Design review of a nanobody against the ribonuclease P protein component

The target is the ribonuclease P protein component from the Nitrospinae/Tectomicrobia group.

Target sequence: MRIRRGAEFALVLRKGRKRGNPLFTLHILRTEGAAVRLGVIASRGAGGAVQRNRAKRLLREAFRRLRPGLPPGLDMVAVAKRPLAEAGLSDVEGALRDALDRSGR

Starting nanobody, numbered sequentially along the chain: EVQLVESGGGVVQPGRSLRLSCAASGFRFRVALLHWVRQAPGKGLEWIGNIFTPRVINYNPSLKSLVTISRDDSTNTLYLQMNSLRAEDTAIYYCARSDLDGDSYIMDYWGKGTLVTVSS

All structures and outcomes here come from comparing computed models, and none has been measured.

Round 1 applies V31E/V56M to the starting design, which is the first reference, and the predicted strength of binding shrinks sharply. In the reference, binder V31 in CDR1 rests on target G94 and D98, and binder V56 in CDR2 on target P83. The variant cannot be placed reliably. A glutamate near target D98 could be repelled, and methionine could be too long, but the two effects cannot be separated.

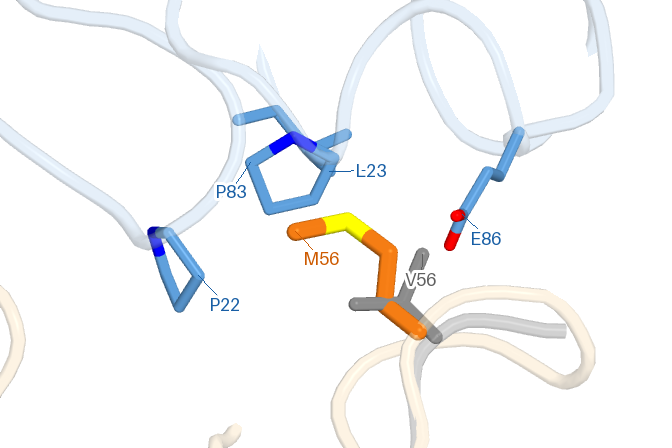
V56M laid onto the reference pose near target P22, L23, P83 and E86, with the old side chain gray, the new one orange and target residues blue. Dashes in these pictures mark polar contacts in a single prediction; the text counts only contacts that most of the models share.

Round 2 tries L100Y, and the variant is predicted to associate far less readily than the reference. Binder L100 in CDR3 only grazes target G20, N21, P22 and R102. The tyrosine variant has no dependable pose, so crowding by the larger ring is only a possible explanation.

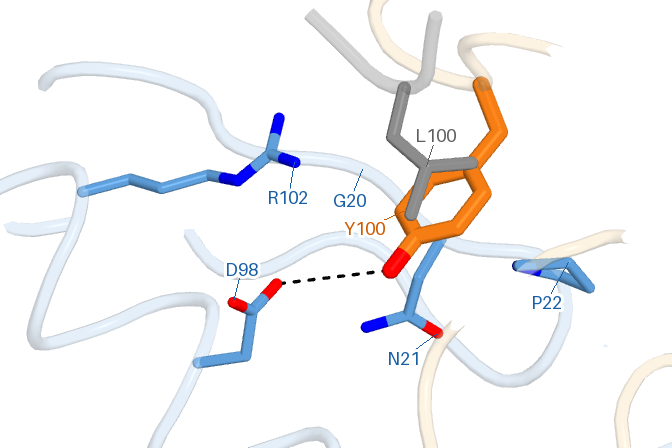
L100Y beside target G20, N21, P22, D98 and R102.

In round 3, with L100Q in place, predicted binding falls steeply. The light contacts of leucine again give way to an uncertain pose. Glutamine is close to leucine in size but polar, which suggests that nonpolar character matters here.

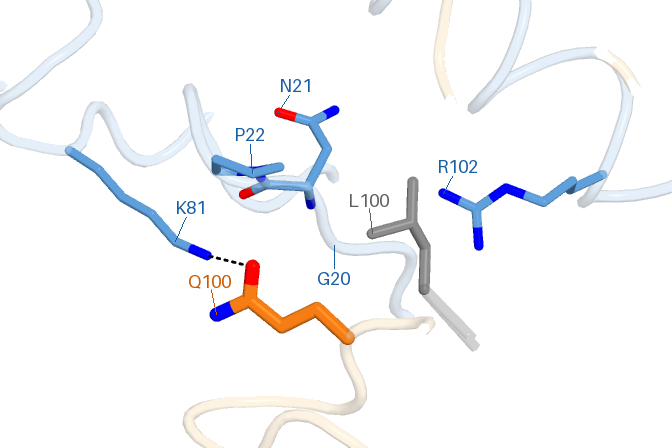
L100Q beside target G20, N21, P22, K81 and R102.

For the T53Y/D101S variant of round 4, the modelled strength of binding shrinks greatly. In the reference, binder T53 lies against target D91, and binder D101 forms a salt bridge with target R102. Serine gives up that charge and tyrosine adds bulk, so either edit could explain why no convincing complex emerges.

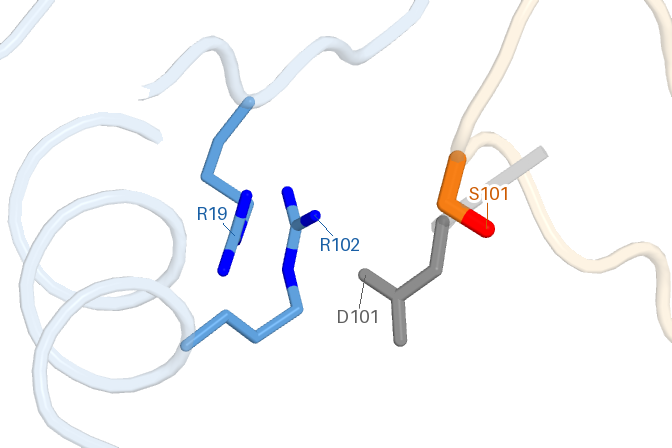
Binder D101S laid onto the reference pose near target R19 and R102.

Round 5 tests V56A, which is expected to make the binder associate far less readily than the reference. The variant has no trustworthy placement. Alanine probably cannot supply the nonpolar contact that the branched valine makes with the ring of target P83.

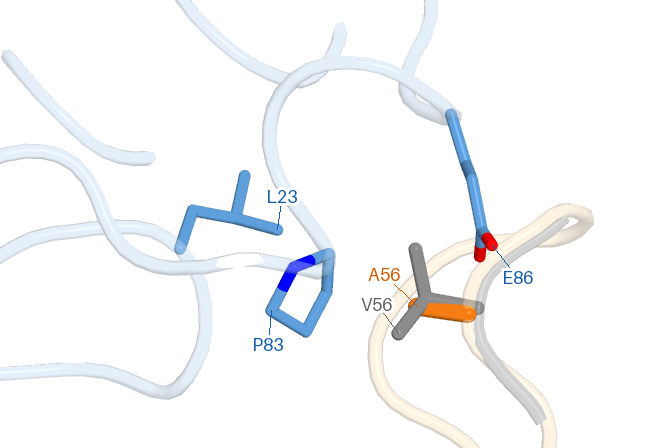
V56A laid onto the reference pose near target L23, P83 and E86.

In round 6, with N58E in place, predicted binding rises, and this variant becomes the reference. Neither residue at this CDR2 position touches the target consistently. Elsewhere, binder V56 gains contact with target L23, while binder R30 loses its hydrogen bond to the backbone of target S90. The binder may settle differently, but no direct contact explains the gain.

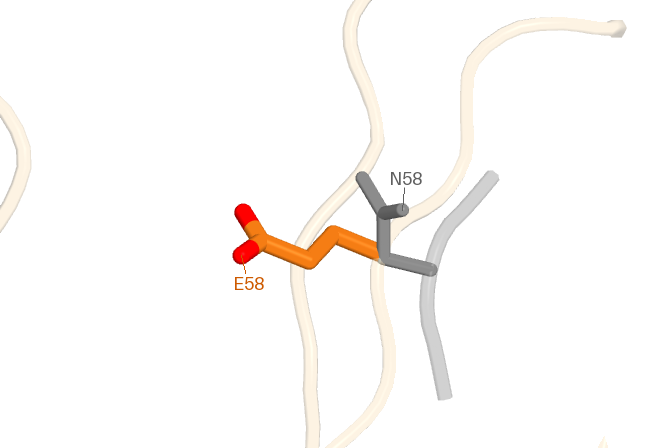
N58E, with no target residue close enough to draw.

Round 7 adds G102V, and the computed strength of binding grows, so the reference now carries N58E/G102V. This CDR3 position makes no lasting target contact before or after. Valine restricts the backbone more than glycine and might steady the loop, though the contacts do not show this.

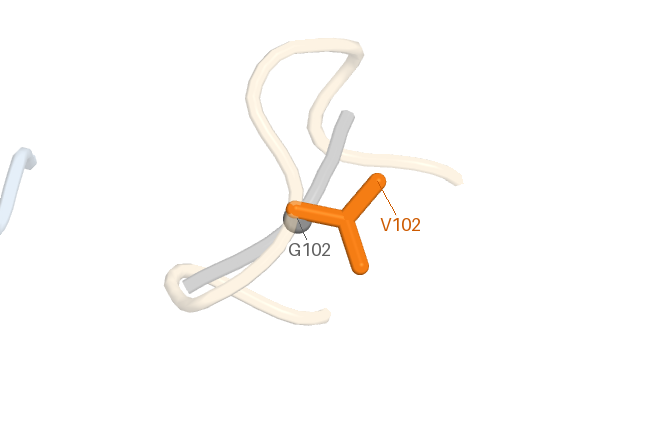
Binder G102V, with no target residue within drawing range.

Round 8 introduces R30L/V31L, and the variant is predicted to associate far less readily than the reference. Binder position 30 loses its salt bridge with target D91 and gains nothing in its place. Binder L31 keeps the valine's contact with target G94 but not with D98, and binder R28 also stops packing against that aspartate. The loss could come from either edit or both.

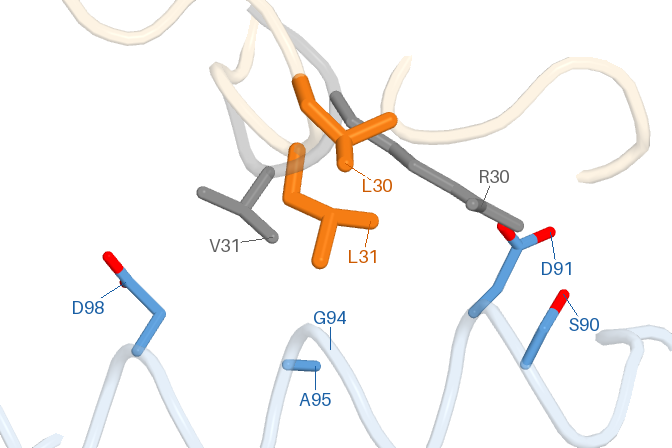
R30L/V31L beside target S90, D91, G94, A95 and D98.

In round 9, with R30S in place, predicted binding stays about level, and the reference is kept. Serine also gives up the salt bridge with target D91, so that pairing appears dispensable. This points toward V31L as the problem in round 8, although leucine at binder position 30 may carry a cost that serine does not.

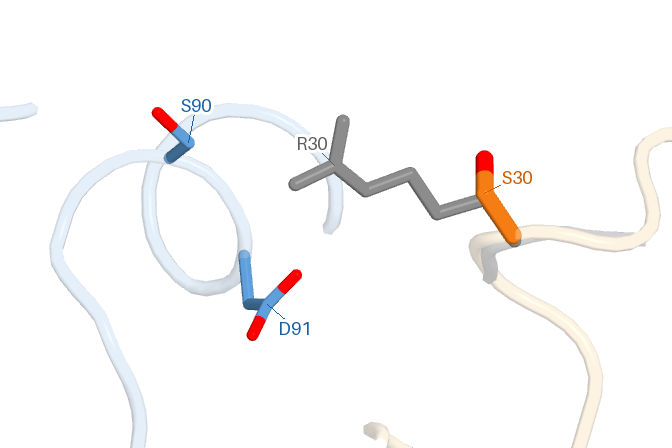
R30S beside target S90 and D91.

For the V56I variant of round 10, the predicted strength of binding shrinks. Binder V56 now sits against target L23, P83 and A87, whereas isoleucine meets target P83 and E86. Binder R28 also loses its packing on target D98, and the separation of binder R55 from the like-charged target R54 does not make up the difference. Together with V56A, this suggests a site closely fitted to valine.

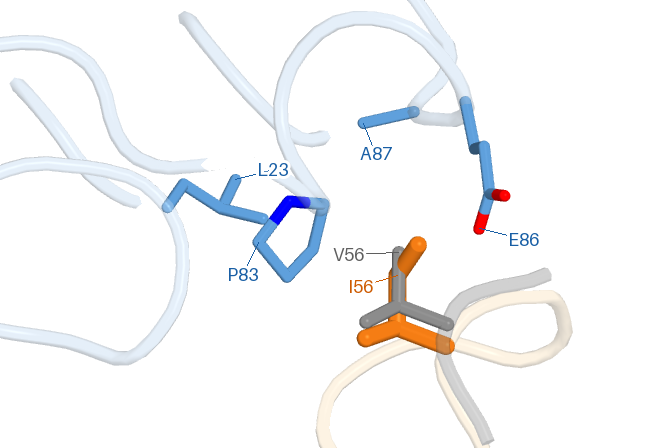
V56I beside target L23, P83, E86 and A87.

Round 11 combines V56L/L100Y, giving a variant expected to associate far less readily than the reference. The edits replace the valine against target L23, P83 and A87 and the leucine now against target N21, and no reliable pose remains. L100Y was already damaging alone, so this says little about V56L.

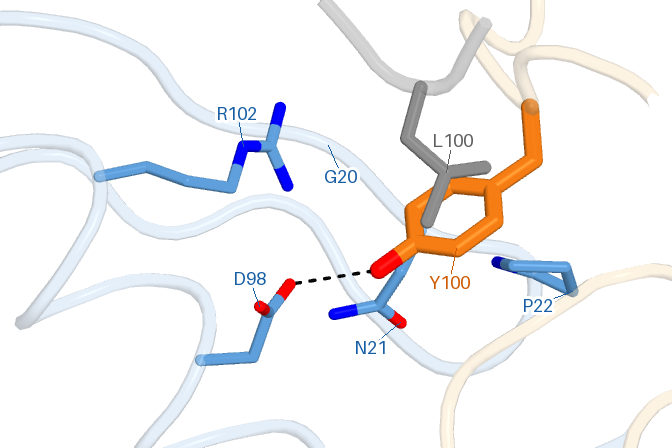
L100Y, from the V56L/L100Y variant, beside target G20, N21, P22, D98 and R102.

In round 12, with D103P/Y105F in place, predicted binding rises, and both edits join the reference. Binder D103 only brushes target K18, and the proline has no persistent contact. Binder Y105 lies on target G20 and N21 and forms hydrogen bonds with the backbone of N21 and with target K81. Phenylalanine loses those bonds but extends the packing to target P22, while binder R28 loses packing on target D98. Broader ring contact or a stiffer CDR3 could be responsible, and neither edit is isolated.

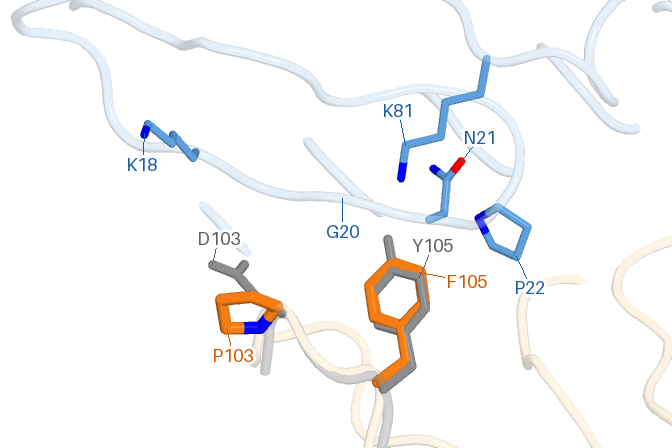
D103P/Y105F beside target K18, G20, N21, P22 and K81.

For the L100T variant of round 13, the modelled strength of binding shrinks sharply. Threonine keeps the contact with target N21 and adds a hydrogen bond to the backbone of target G20, but binder F105 no longer lies against that glycine. Tyrosine, glutamine and threonine all bring a polar group and a different shape, so the site seems to prefer leucine's hydrocarbon side chain to an added hydrogen bond.

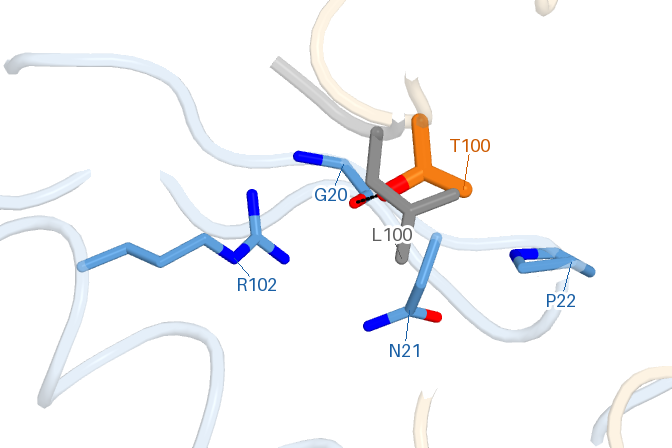
L100T beside target G20, N21, P22 and R102.

Round 14 tries M107I, and the variant is predicted to associate about as readily as the reference, which is retained. Neither side chain at this CDR3 position holds a contact with the target, consistent with a tolerated swap of nonpolar residues.

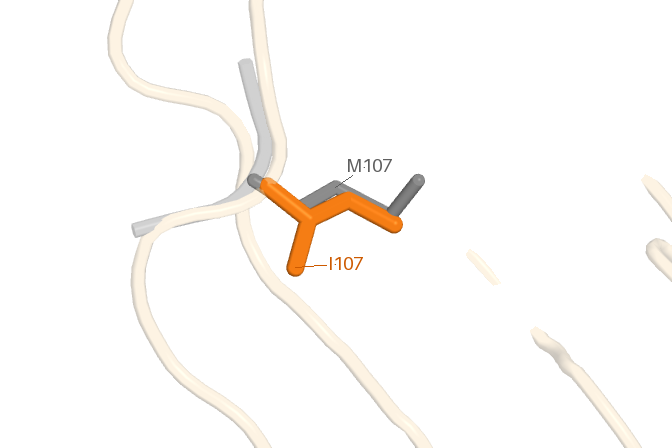
M107I, with no target residue near enough to show.

In round 15, with F52L in place, predicted binding falls steeply. Binder F52 in CDR2 spans target N21, P22 and L23 as well as the helical A95, and the leucine variant has no credible pose. Leucine is still hydrophobic, so the broad, flat ring is probably what allows this position to cover both the loop and the helix.

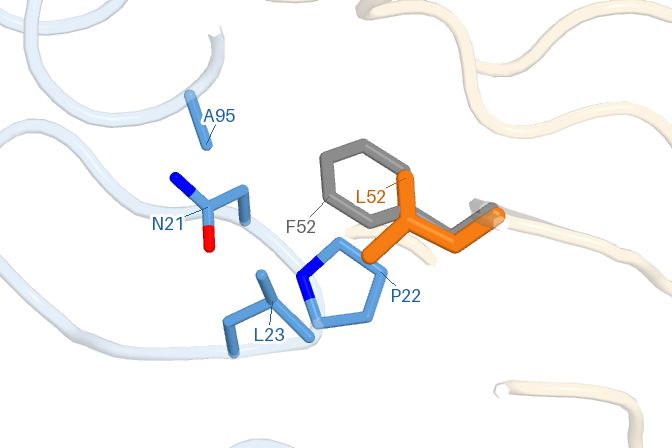
F52L laid onto the reference pose near target N21, P22, L23 and A95.

For the V31N/F105Y variant of round 16, the predicted strength of binding persists, and the reference stands. Binder N31 keeps contact with target D98 but loses G94. Binder Y105 regains the hydrogen bonds to the target's N21 backbone and K81 while giving up target P22. Both edits may be neutral, which would point to D103P in round 12, or their effects may cancel.

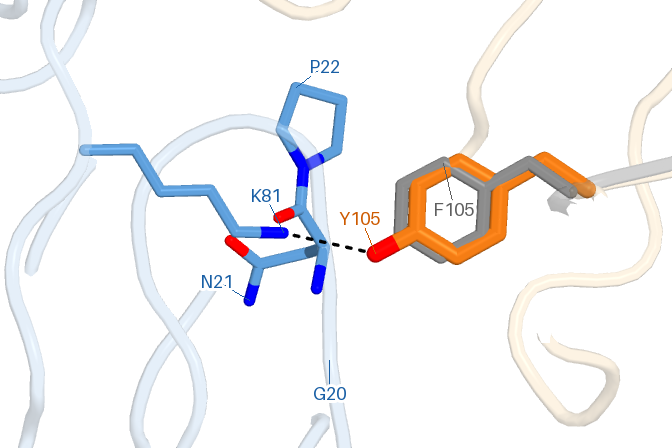
F105Y beside target G20, N21, P22 and K81.

The best design is the round 12 variant, carrying N58E/G102V/D103P/Y105F. Its interface is modelled with confidence, and it is predicted to bind far better than the starting nanobody.

Final sequence: EVQLVESGGGVVQPGRSLRLSCAASGFRFRVALLHWVRQAPGKGLEWIGNIFTPRVIEYNPSLKSLVTISRDDSTNTLYLQMNSLRAEDTAIYYCARSDLDVPSFIMDYWGKGTLVTVSS

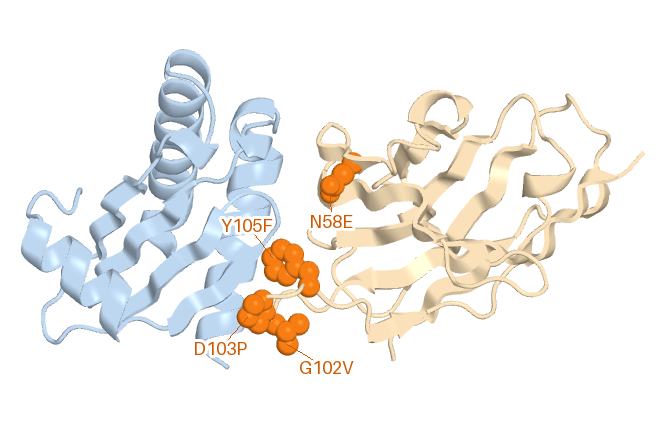
The whole final complex, with the target pale blue, the binder pale orange and the side chains of N58E/G102V/D103P/Y105F as orange spheres.

The predictions favor a closely fitted nonpolar surface over the target's G20 to L23 stretch and its neighbors. That means an aromatic ring at binder position 52, valine at 56 against target L23, P83 and A87, and leucine at 100 against target N21. An aromatic ring at binder position 105 covers the same stretch, with no clear preference established between phenylalanine and tyrosine. Binder E58, V102 and P103 are worth keeping, although any benefit appears indirect and the proline is never tested alone.

The models also retain salt bridges from binder R28 to target D98 and D101, and from binder D101 to target R102, though no single edit establishes their value. Binder position 30 accepts serine, and 107 accepts isoleucine. The predictions argue against removing the ring at binder position 52, shrinking or enlarging 56, placing polar groups at 100, and using the pairs V31E/V56M, T53Y/D101S and R30L/V31L.